Fitting an antibody to a charged surface on a repair endonuclease

The site posed a problem of mixed chemistry. Arginines and histidines lay beside a glutamate, exposed backbone and aromatic rings, and a binder that covered these polar groups had to make up for the water it displaced. The target was the very-short-patch-repair endonuclease of Mesorhizobium sp. YR577, and the binder was an antibody Fv. Every structure and outcome here was computed, and none was measured.

Target sequence: MTEGERKLWLELREFRRLYGIHVRRQAPLGPYIADFVIHERHLIIEVDGEHHFTATGHARDRKRDEWLASQGYKTLRFNTGELSDSFDGCVEEILRELGLMTGSEVTPTPNLSPQGGGGLC

Starting heavy and light chains: VH: EVQLVESGGGLVQPGGSLRLSCAASEFTFSSYSMSWVRQAPGKGLEWVSVIYSGGSTDYADSVKGRFTISRDNSKNTLYLQMNSLRAEDTGVYYCARGDNNRIDYWGQGTLVTVSS VL: DIQMTQSPSSLSASVGDRVTITCQASQDIDDYLNWYQQKPGKAPKLLIFDADNLHTGVPSRFSASGSGTDFTFTISSLQPEDIATYYCHQDFDSAETFGQGTRLEIK

This is the structural model for those sequences.
């Protein structure tokens, strides 16, 4: 697990105690392995390392996200910079997606993954 | 109270197939994950497979490629299609409900015997 | 897969005794551990979830504790109806696993 994945996991593992939400780590989904999944909410949370920003990594992320979407899953994707610079914002985005946080802002481009940089995280 | 009733067990030869069913009632079936857990005679419990409310599935390595879990939410029924059965698949098969993946209620089980 | 090792494999105790069963995970599973009771000829029944929470209707003589890799299940005062095999179970990993079981008998 990367440092960003580990930091996020320390937060997500508390979700069962705090909200009754069971987050699975390193979960197989068809031909892919998700960093984190919440099956009952059809939500995948991914932390991208440096190789995900290469041309090859970008193409694999698109193919992966399209396949997972065809299976009913939405992917929230964060890079290490977002987790470093705005960790609380990343957690808030996850909570908002789960319906555990309300805000005045409207997501401009729902259904794309990652959201076209819409959230601070 | 939650009710889960398994059926479809029986005697089958190695290499054969069986289809187990689990009739669920007294809860909103479509909102829960459902699992199969088995127990060989005189042995402990072994998780076999899960199907989540959204339809995605996962399997124990020992059955992957041979067993298929499915559900029909319109009939409140969970299924396990077991192909290429082996002697080590012998046991009682329990249907189980998962509340946020926590197994909280079990059926009484149905016996599968794989023997020549 | 995460291996779950229970200890002891079996034990006998008298009515009124304090009974302790342990479970060890092969890796850190936080508090993602559940305890099940299986009476002879019956289906398993959930007793304790998330390491230390009693399931609805479970008598208060049952308790459990632990986090990480080492978990403990306790019956404070054994009753005749507690004859069963007890299993720990991890749901931390998608490939869920059970301990091998602890068979409890009354002397």
């Amino acid at each position: 697990m990367t440092e960003g994945e580990r930091k996020l996991w320390l937060e997500l593992r508390e979700f069962r105690r705090l909200y009754g939400i069971h987050v699975r780590r390193q979960a197989p989904l068809g031909p892919y392995i998700a960093d984190f999944v919440i099956h009952e909410r059809h939500l995948i949370i991914e932390v991208d390392g440096e190789h995900h920003f290469t041309a090859t990594g970008h193409a694999r992320d698109r193919k992966r996200d399209e396949w997972l979407a065809s299976q009913g899953y939405k992917t929230l994707r964060f890079n290490t910079g977002e987790l470093s610079d705005s960790f609380d914002g990343c957690v808030e985005e996850i909570l908002r997606e789960l319906g555990l946080m309300t805000g005045s802002e409207v997501t401009p481009t729902p259904n794309l993954s990652p959201q076209g940089g819409g959230g601070l995280c | 109270e939650v009710q889960l009733v398994e059926s479809g067990g029986g005697l089958v030869q190695p290499g054969g197939s069986l289809r187990l069913s689990c009739a669920a009632s007294e809860f909103t079936f479509s909102s829960y994950s459902m699992s199969w857990v088995r127990q060989a005679p005189g042995k402990g419990l072994e998780w076999v497979s899960v199907i989540y409310s959204g339809g995605s599935t996962d399997y124990a390595d020992s059955v992957k490629g041979r067993f298929t879990i499915s559900r029909d939410n319109s009939k409140n029924t969970l299924y396990l299609q077991m192909n290429s059965l082996r002697a080590e698949d012998t046991g009682v098969y329990y249907c189980a409900r998962g509340d946020n993946n926590r197994i909280d209620y079990w059926g009484q089980g149905t016996l599968v015997t794989v023997s020549s | 897969d995460i291996q779950m090792t229970q200890s002891p494999s079996s034990l006998s105790a008298s009515v009124g005794d304090r009974v302790t069963i342990t479970c060890q995970a092969s890796q850190d599973i936080d508090d993602y551990l559940n305890w099940y009771q299986q009476k002879p000829g019956k289906a398993p029944k959930l007793l304790i979830f998330d390491a230390d929470n009693l399931h609805t209707g479970v008598p208060s003589r049952f308790s459990a504790s632990g986090s990480g890799t080492d978990f403990t299940f306790t019956i404070s005062s054994l009753q005749p109806e507690d004859i069963a095999t007890y299993y720990c179970h991890q749901d931390f990993d998608s490939a869920e696993t059970f301990g091998q079981g602890t068979r409890l008998e009354i002397k």

Residues were numbered sequentially along each chain, without an antibody numbering scheme. In the starting model, the light-chain loops faced target W9, R13, R16, H22 and R24. Heavy-chain CDR-H3 also met target H22 and R24, while CDR-H2 lay against target H39, E40, H42 and Y73. Each mutant was built on, and compared with, the best design so far, called the incumbent.

The first mutant carried light-chain D30→F in CDR-L1, where the aspartate had rested against target R13 and formed a salt bridge with it. Predicted binding was greatly reduced. No reliable bound arrangement emerged, so the contacts of the phenylalanine were unknown. A ring can stack on an arginine, but here it probably could not substitute for the opposite charge.

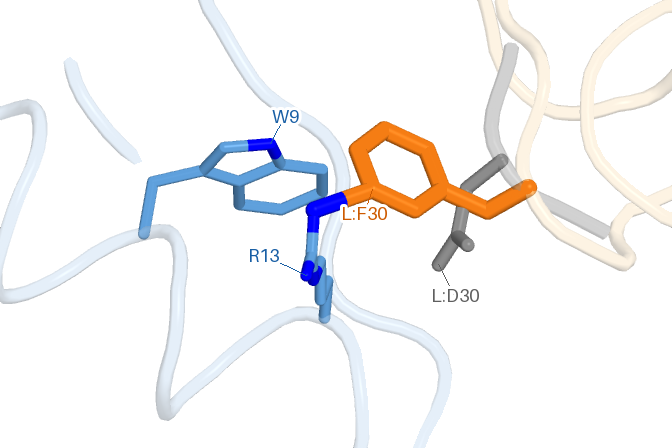
Light-chain D30→F near target W9 and R13, with the old side chain in gray, the new one in orange and target residues in blue. Each close-up shows one of several predicted models, with close polar atoms joined by dashes; the discussion ignores those that don't recur across predictions.

Light-chain D28→R + Y32→R changed the same loop. The aspartate had made no lasting contact, whereas the tyrosine had packed against target R16 and H22. This mutant underperformed badly in silico and could not be placed with confidence. Added positive charge near the target's arginines was a plausible cause, although neither replacement was tested alone.

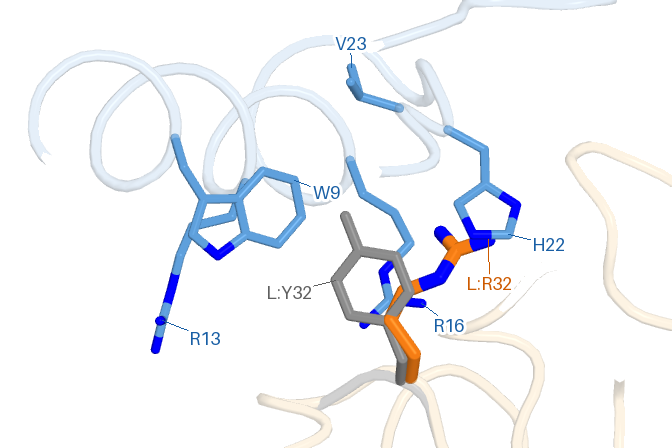
Light-chain Y32→R, overlaid on the earlier pose, with target W9, R13, R16, H22 and V23.

In CDR-H3, heavy-chain R102→Y replaced an arginine that had sat close to the like charge of target R16. The mutant was predicted to bind far more weakly, and it gave no dependable complex. The contacts did not explain this, since removing a repulsion would ordinarily be expected to help.

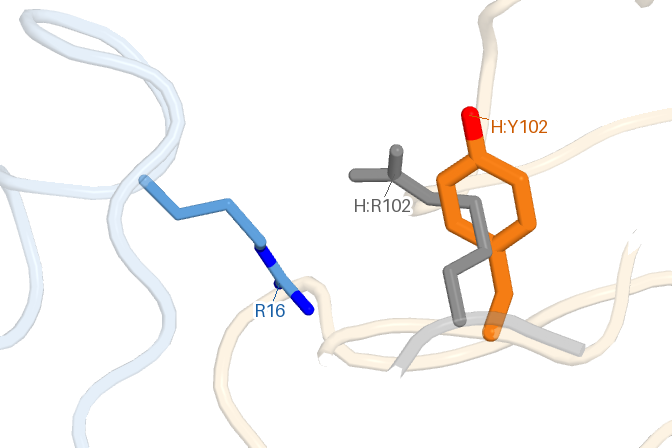
Heavy-chain R102→Y, overlaid on the earlier pose, beside target R16.

Heavy-chain N101→I + light-chain Y32→I altered both chains around target H22. The CDR-H3 asparagine had hydrogen-bonded to that histidine and lain against it and target R24, while the tyrosine had touched target R16 and H22. The pair was predicted to impair binding severely, leaving the pose uncertain. An isoleucine side chain cannot supply the asparagine's hydrogen bond, which may have mattered, but the two effects could not be separated.

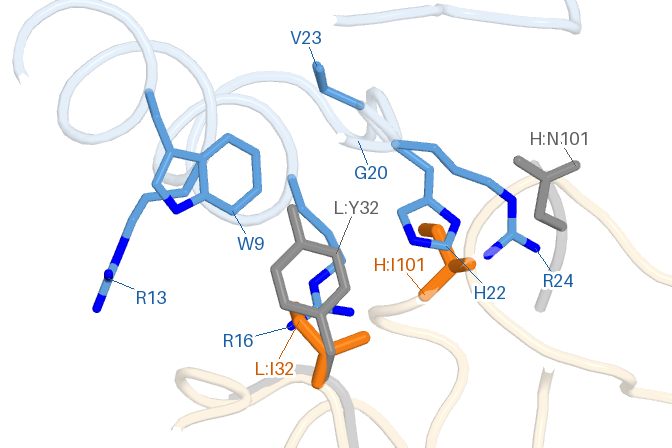
Heavy-chain N101→I + light-chain Y32→I, overlaid on the earlier pose, around target R16, H22 and R24.

Next came heavy-chain S53→R + light-chain D31→V. The CDR-H2 serine had hydrogen-bonded to target E40, and the CDR-L1 aspartate had held target R16 through a salt bridge and a backbone hydrogen bond. Predicted binding fell steeply, with no trustworthy geometry to inspect. Crowding by the long arginine or loss of the carboxylate could have been responsible. The starting design remained the incumbent.

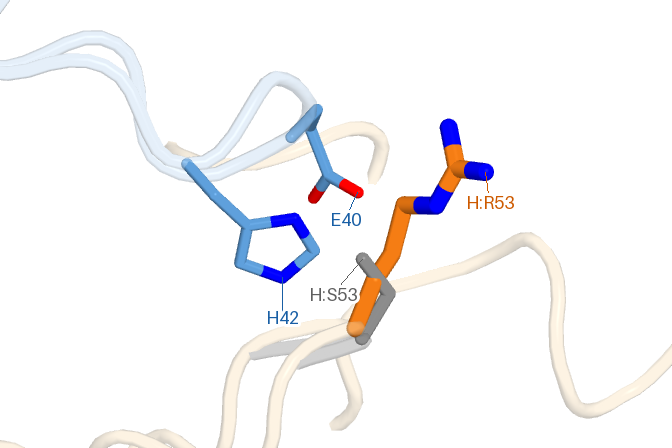
Heavy-chain S53→R, overlaid on the earlier pose, with target E40 and H42.

Heavy-chain G54→S + N100→Q enlarged a residue in each of CDR-H2 and CDR-H3. The glycine backbone had hydrogen-bonded to target H42. The asparagine had bonded to the backbone of target G20 and, through its own backbone, to target H22. Predicted binding was improved, and both replacements entered the incumbent. The serine now rested on target H42, while the glutamine lay against target G20 and made backbone hydrogen bonds to target R16 and H22. Heavy-chain S53 also gained a backbone bond to target E40. These modest polar changes seemed to seat the loops better, though neither could be credited alone.

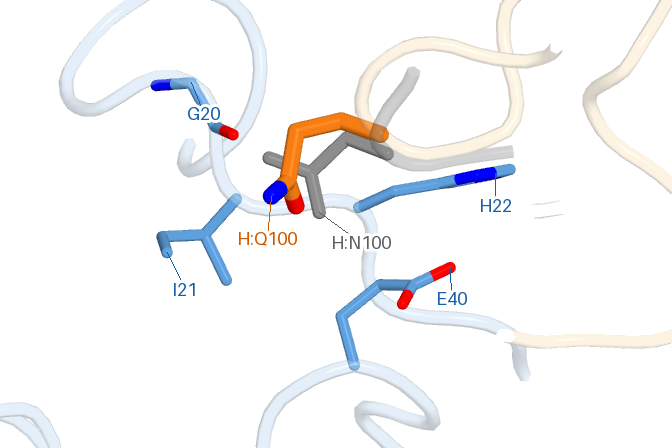
Heavy-chain N100→Q with target G20, I21, H22 and E40.

Heavy-chain R102→W + light-chain F92→V exchanged the arginine near target R16 and the CDR-L3 ring that had leaned on target W9. The mutant underperformed the new incumbent by a wide margin in silico, and its contacts could not be assigned. Valine probably covered the tryptophan less well, but replacing this arginine had already proved costly by itself.

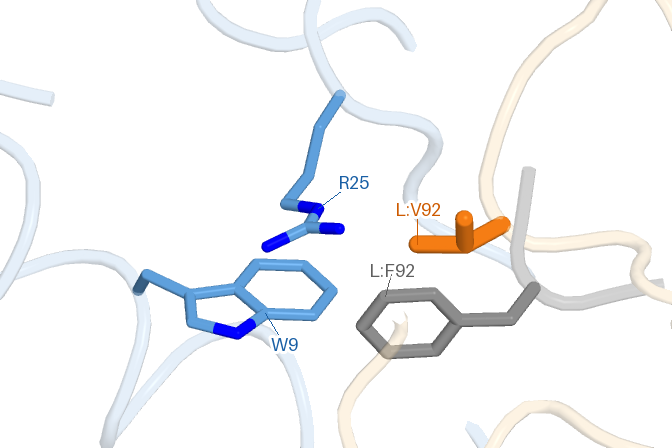
Light-chain F92→V with target W9 and R25.

Light-chain S94→V replaced a CDR-L3 serine that had only grazed target R24, A27 and P28. Predicted binding was sharply reduced, and no convincing pose was found. Such faint contacts did not account for the loss. Valine branches next to the backbone and may have suited the shape of the loop poorly.

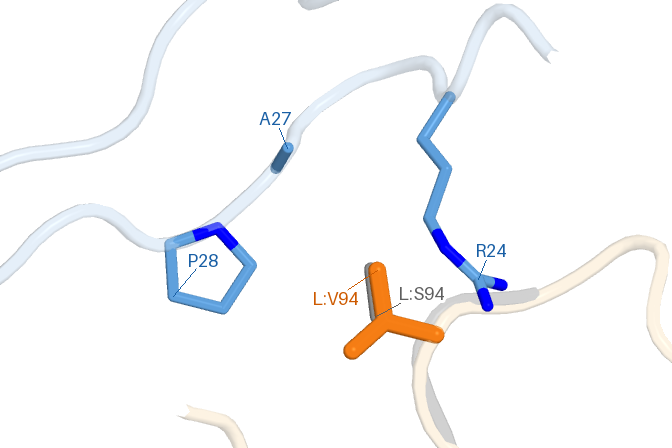
Light-chain S94→V, overlaid on the earlier pose, with target R24, A27 and P28.

Heavy-chain R102→Y was then tried on the current incumbent, in which the arginine still lay near target R16. It was again predicted to bind much more weakly, without a settled orientation. The repetition suggested that the arginine supported the loop or its pairing with the light chain, or that a bulky ring did not fit there.

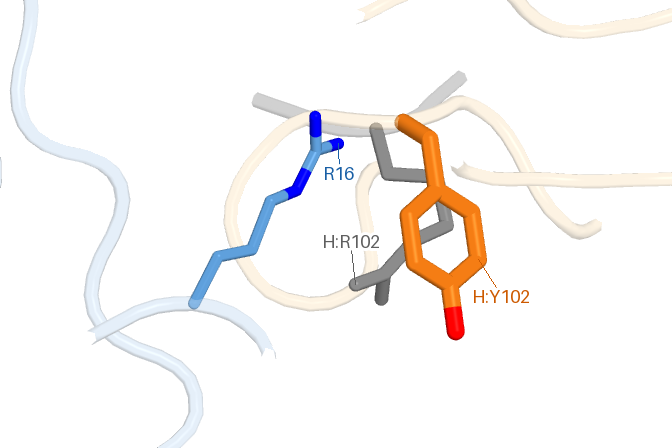
Heavy-chain R102→Y beside target R16.

Another mutant combined heavy-chain Y52→F + light-chain D50→M. The CDR-H2 tyrosine had hydrogen-bonded to target R24 and packed against target H39, and the CDR-L2 aspartate had formed a salt bridge with target R16. Together the replacements were predicted to impair binding greatly, and the modelled complex was unreliable. Both removed a polar partner of an arginine, so either might have been responsible.

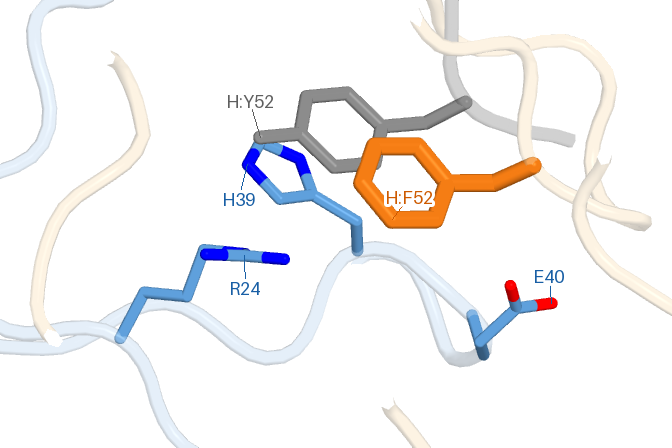
Heavy-chain Y52→F with target R24, H39 and E40.

Heavy-chain S31→E + Y52→K put charges in place of a CDR-H1 serine with no persistent contact and the tyrosine that had met target R24 and H39. Predicted binding dropped far below that of the incumbent, and no clear binding mode remained. Lysine lacked the ring and would have brought positive charge toward target R24, although the glutamate could also have contributed.

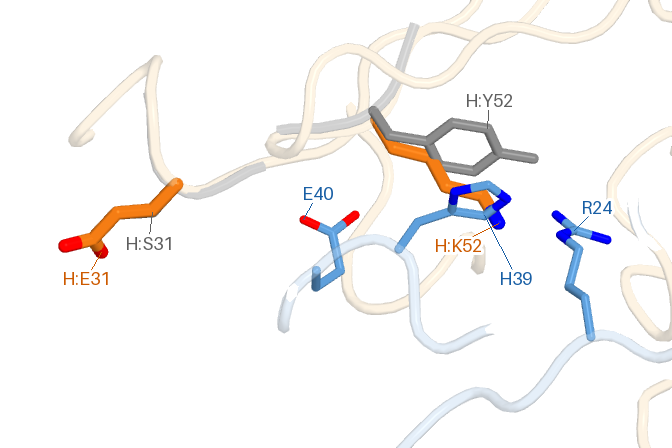
Heavy-chain S31→E + Y52→K, overlaid on the earlier pose, with target R24, H39 and E40.

Heavy-chain S53→A + S54→I made neighboring CDR-H2 residues nonpolar. The first serine had bonded to target E40 through both side chain and backbone, and the second had rested on target H42. In silico the mutant underperformed heavily, with its placement unresolved. The loss of the hydroxyls, or the bulk of isoleucine in a tight turn, offered possible explanations.

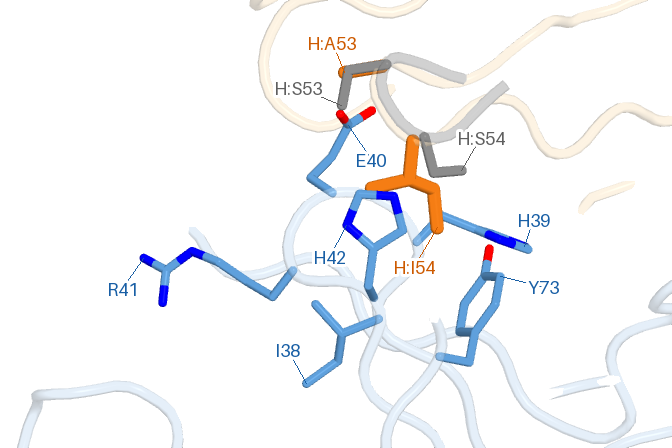
Heavy-chain S53→A + S54→I, overlaid on the earlier pose, near target H39, E40, H42 and Y73.

Heavy-chain Y52→T changed only the tyrosine that had engaged target R24 and H39. This was predicted to weaken binding drastically, and no new contacts could be trusted. Threonine kept a hydroxyl but had neither the ring nor its reach. Taken with the phenylalanine and lysine mutants, this suggested that the position favored a hydroxyl held out on an aromatic ring.

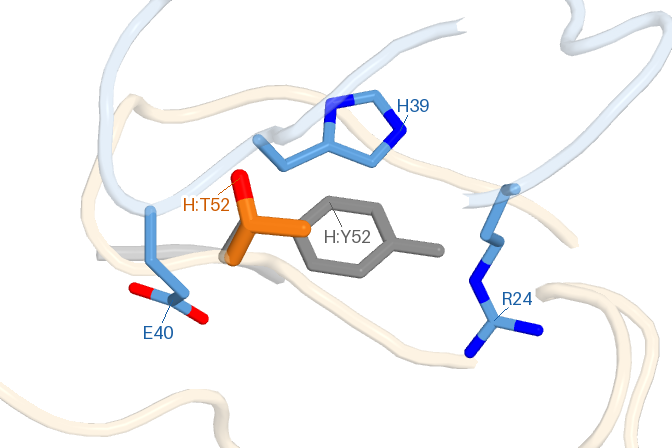
Heavy-chain Y52→T, overlaid on the earlier pose, with target R24, H39 and E40.

Light-chain D50→P replaced the CDR-L2 aspartate that had paired with target R16. The mutant was predicted to bind more tightly and became the incumbent. Proline made no sustained contact, but the interface shifted elsewhere. Heavy-chain S53 gained a hydrogen bond to target H42, heavy-chain S54 met target Y73, and heavy-chain Q100 bonded to the backbone of target H22. Light-chain D30 no longer sat near the like charge of target E14. Hydrogen bonds were lost between the heavy-chain S53 backbone and target E40, and between heavy-chain S56 and target Y73.

Proline restricts the backbone, so it probably acted indirectly, by adjusting how the antibody sat. Because this salt bridge was dispensable, suspicion for the earlier loss with heavy-chain Y52→F + light-chain D50→M moved toward the missing hydroxyl, though methionine itself was not cleared.

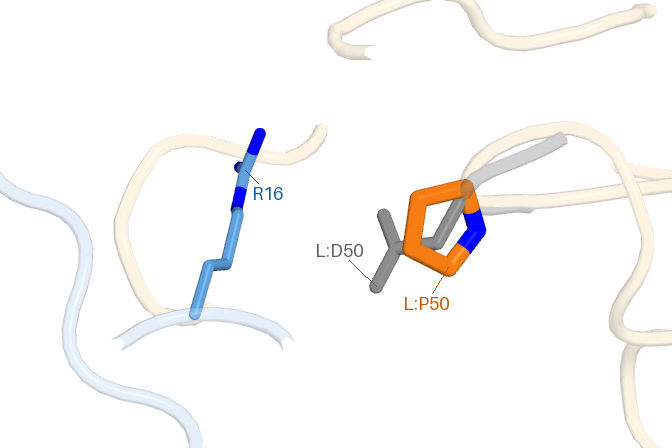
Light-chain D50→P beside target R16.

Heavy-chain S56→M + light-chain Y32→F followed. The CDR-H2 serine had scarcely reached target L29 and Y73. The tyrosine had lain against target R16 and H22 and hydrogen-bonded to the backbone of target R13. This mutant outperformed the incumbent in silico, and both replacements were kept. Methionine spread across target L29, W67, Q71 and Y73, while phenylalanine packed against target R13, R16 and H22. Heavy-chain Q100 also gained contact with target I21, and light-chain S94 with target R24. A flexible nonpolar side chain covering a largely hydrophobic patch was an attractive explanation, but the share due to each replacement was unknown.

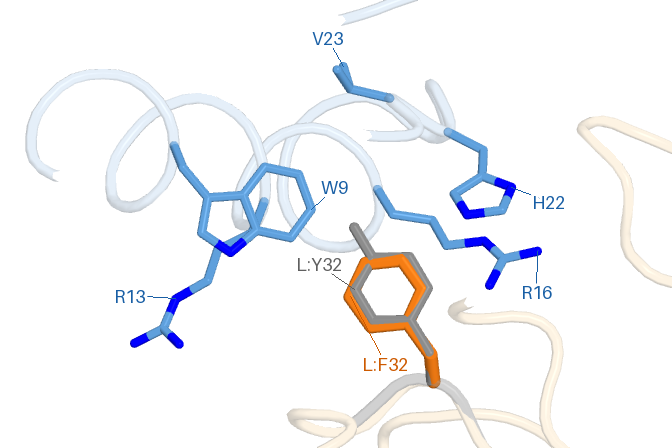
Light-chain Y32→F with target W9, R13, R16, H22 and V23.

Light-chain F32→G + S94→Y removed a ring from CDR-L1 and added one to CDR-L3. The phenylalanine had covered target R13, R16 and H22, and the serine had touched target R24 and P28. Predicted binding was essentially unchanged, so the incumbent stayed. Glycine only brushed target R16, tyrosine lay on target P28, and heavy-chain Q100 and light-chain D91 lost their backbone bonds to target H22. Packing of the new ring on proline may have offset these losses. At least in this combination, light-chain position 32 did not need a ring, and light-chain position 94 accepted a large residue.

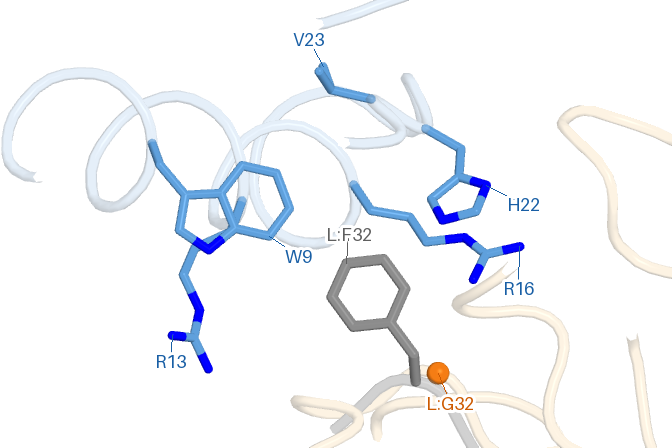
Light-chain F32→G with target W9, R13, R16, H22 and V23.

The best design overall carried heavy-chain G54→S + S56→M + N100→Q and light-chain Y32→F + D50→P. It was predicted to bind far more tightly than the starting antibody, and its interface was modelled with confidence.

Final heavy and light chains: VH: EVQLVESGGGLVQPGGSLRLSCAASEFTFSSYSMSWVRQAPGKGLEWVSVIYSSGMTDYADSVKGRFTISRDNSKNTLYLQMNSLRAEDTGVYYCARGDQNRIDYWGQGTLVTVSS VL: DIQMTQSPSSLSASVGDRVTITCQASQDIDDFLNWYQQKPGKAPKLLIFPADNLHTGVPSRFSASGSGTDFTFTISSLQPEDIATYYCHQDFDSAETFGQGTRLEIK

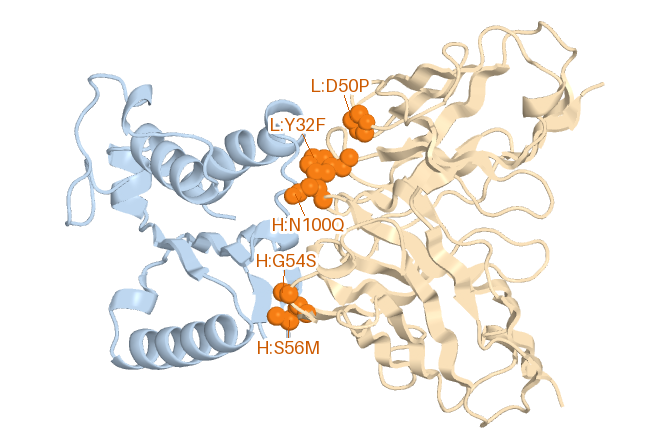
The whole final complex, with the target in pale blue, the binder in pale orange and side chains that differ from the start as orange spheres.

The predictions favored a binder that met the target's arginines with well-placed carboxylates: light-chain D30 at target R13, light-chain D91 at target R16 and light-chain E96 at target R24, although only the first was tested. Around these, light-chain F92 covered target W9 and R25, and light-chain F32 supplied packing that appeared replaceable. At the center, the amides of heavy-chain Q100 and N101 hydrogen-bonded to target H22, with the glutamine also reaching target E40. In CDR-H2, the favored heavy-chain pattern was tyrosine at 52 for target R24 and H39, small polar residues at 53 and 54 for target H42 and Y73, and a long nonpolar residue at 56 for the patch around target L29 and W67.

The predictions argued against a ring in place of light-chain D30 or heavy-chain R102, valine at light-chain 94, and shortening heavy-chain Y52. Less directly, they disfavored new positive charge near the target's arginines and nonpolar residues at heavy-chain 53, 54 and 101. They also cautioned against judging by charge alone, since they favored keeping an apparently repulsive arginine at heavy-chain 102 and trading a salt bridge for proline at light-chain 50.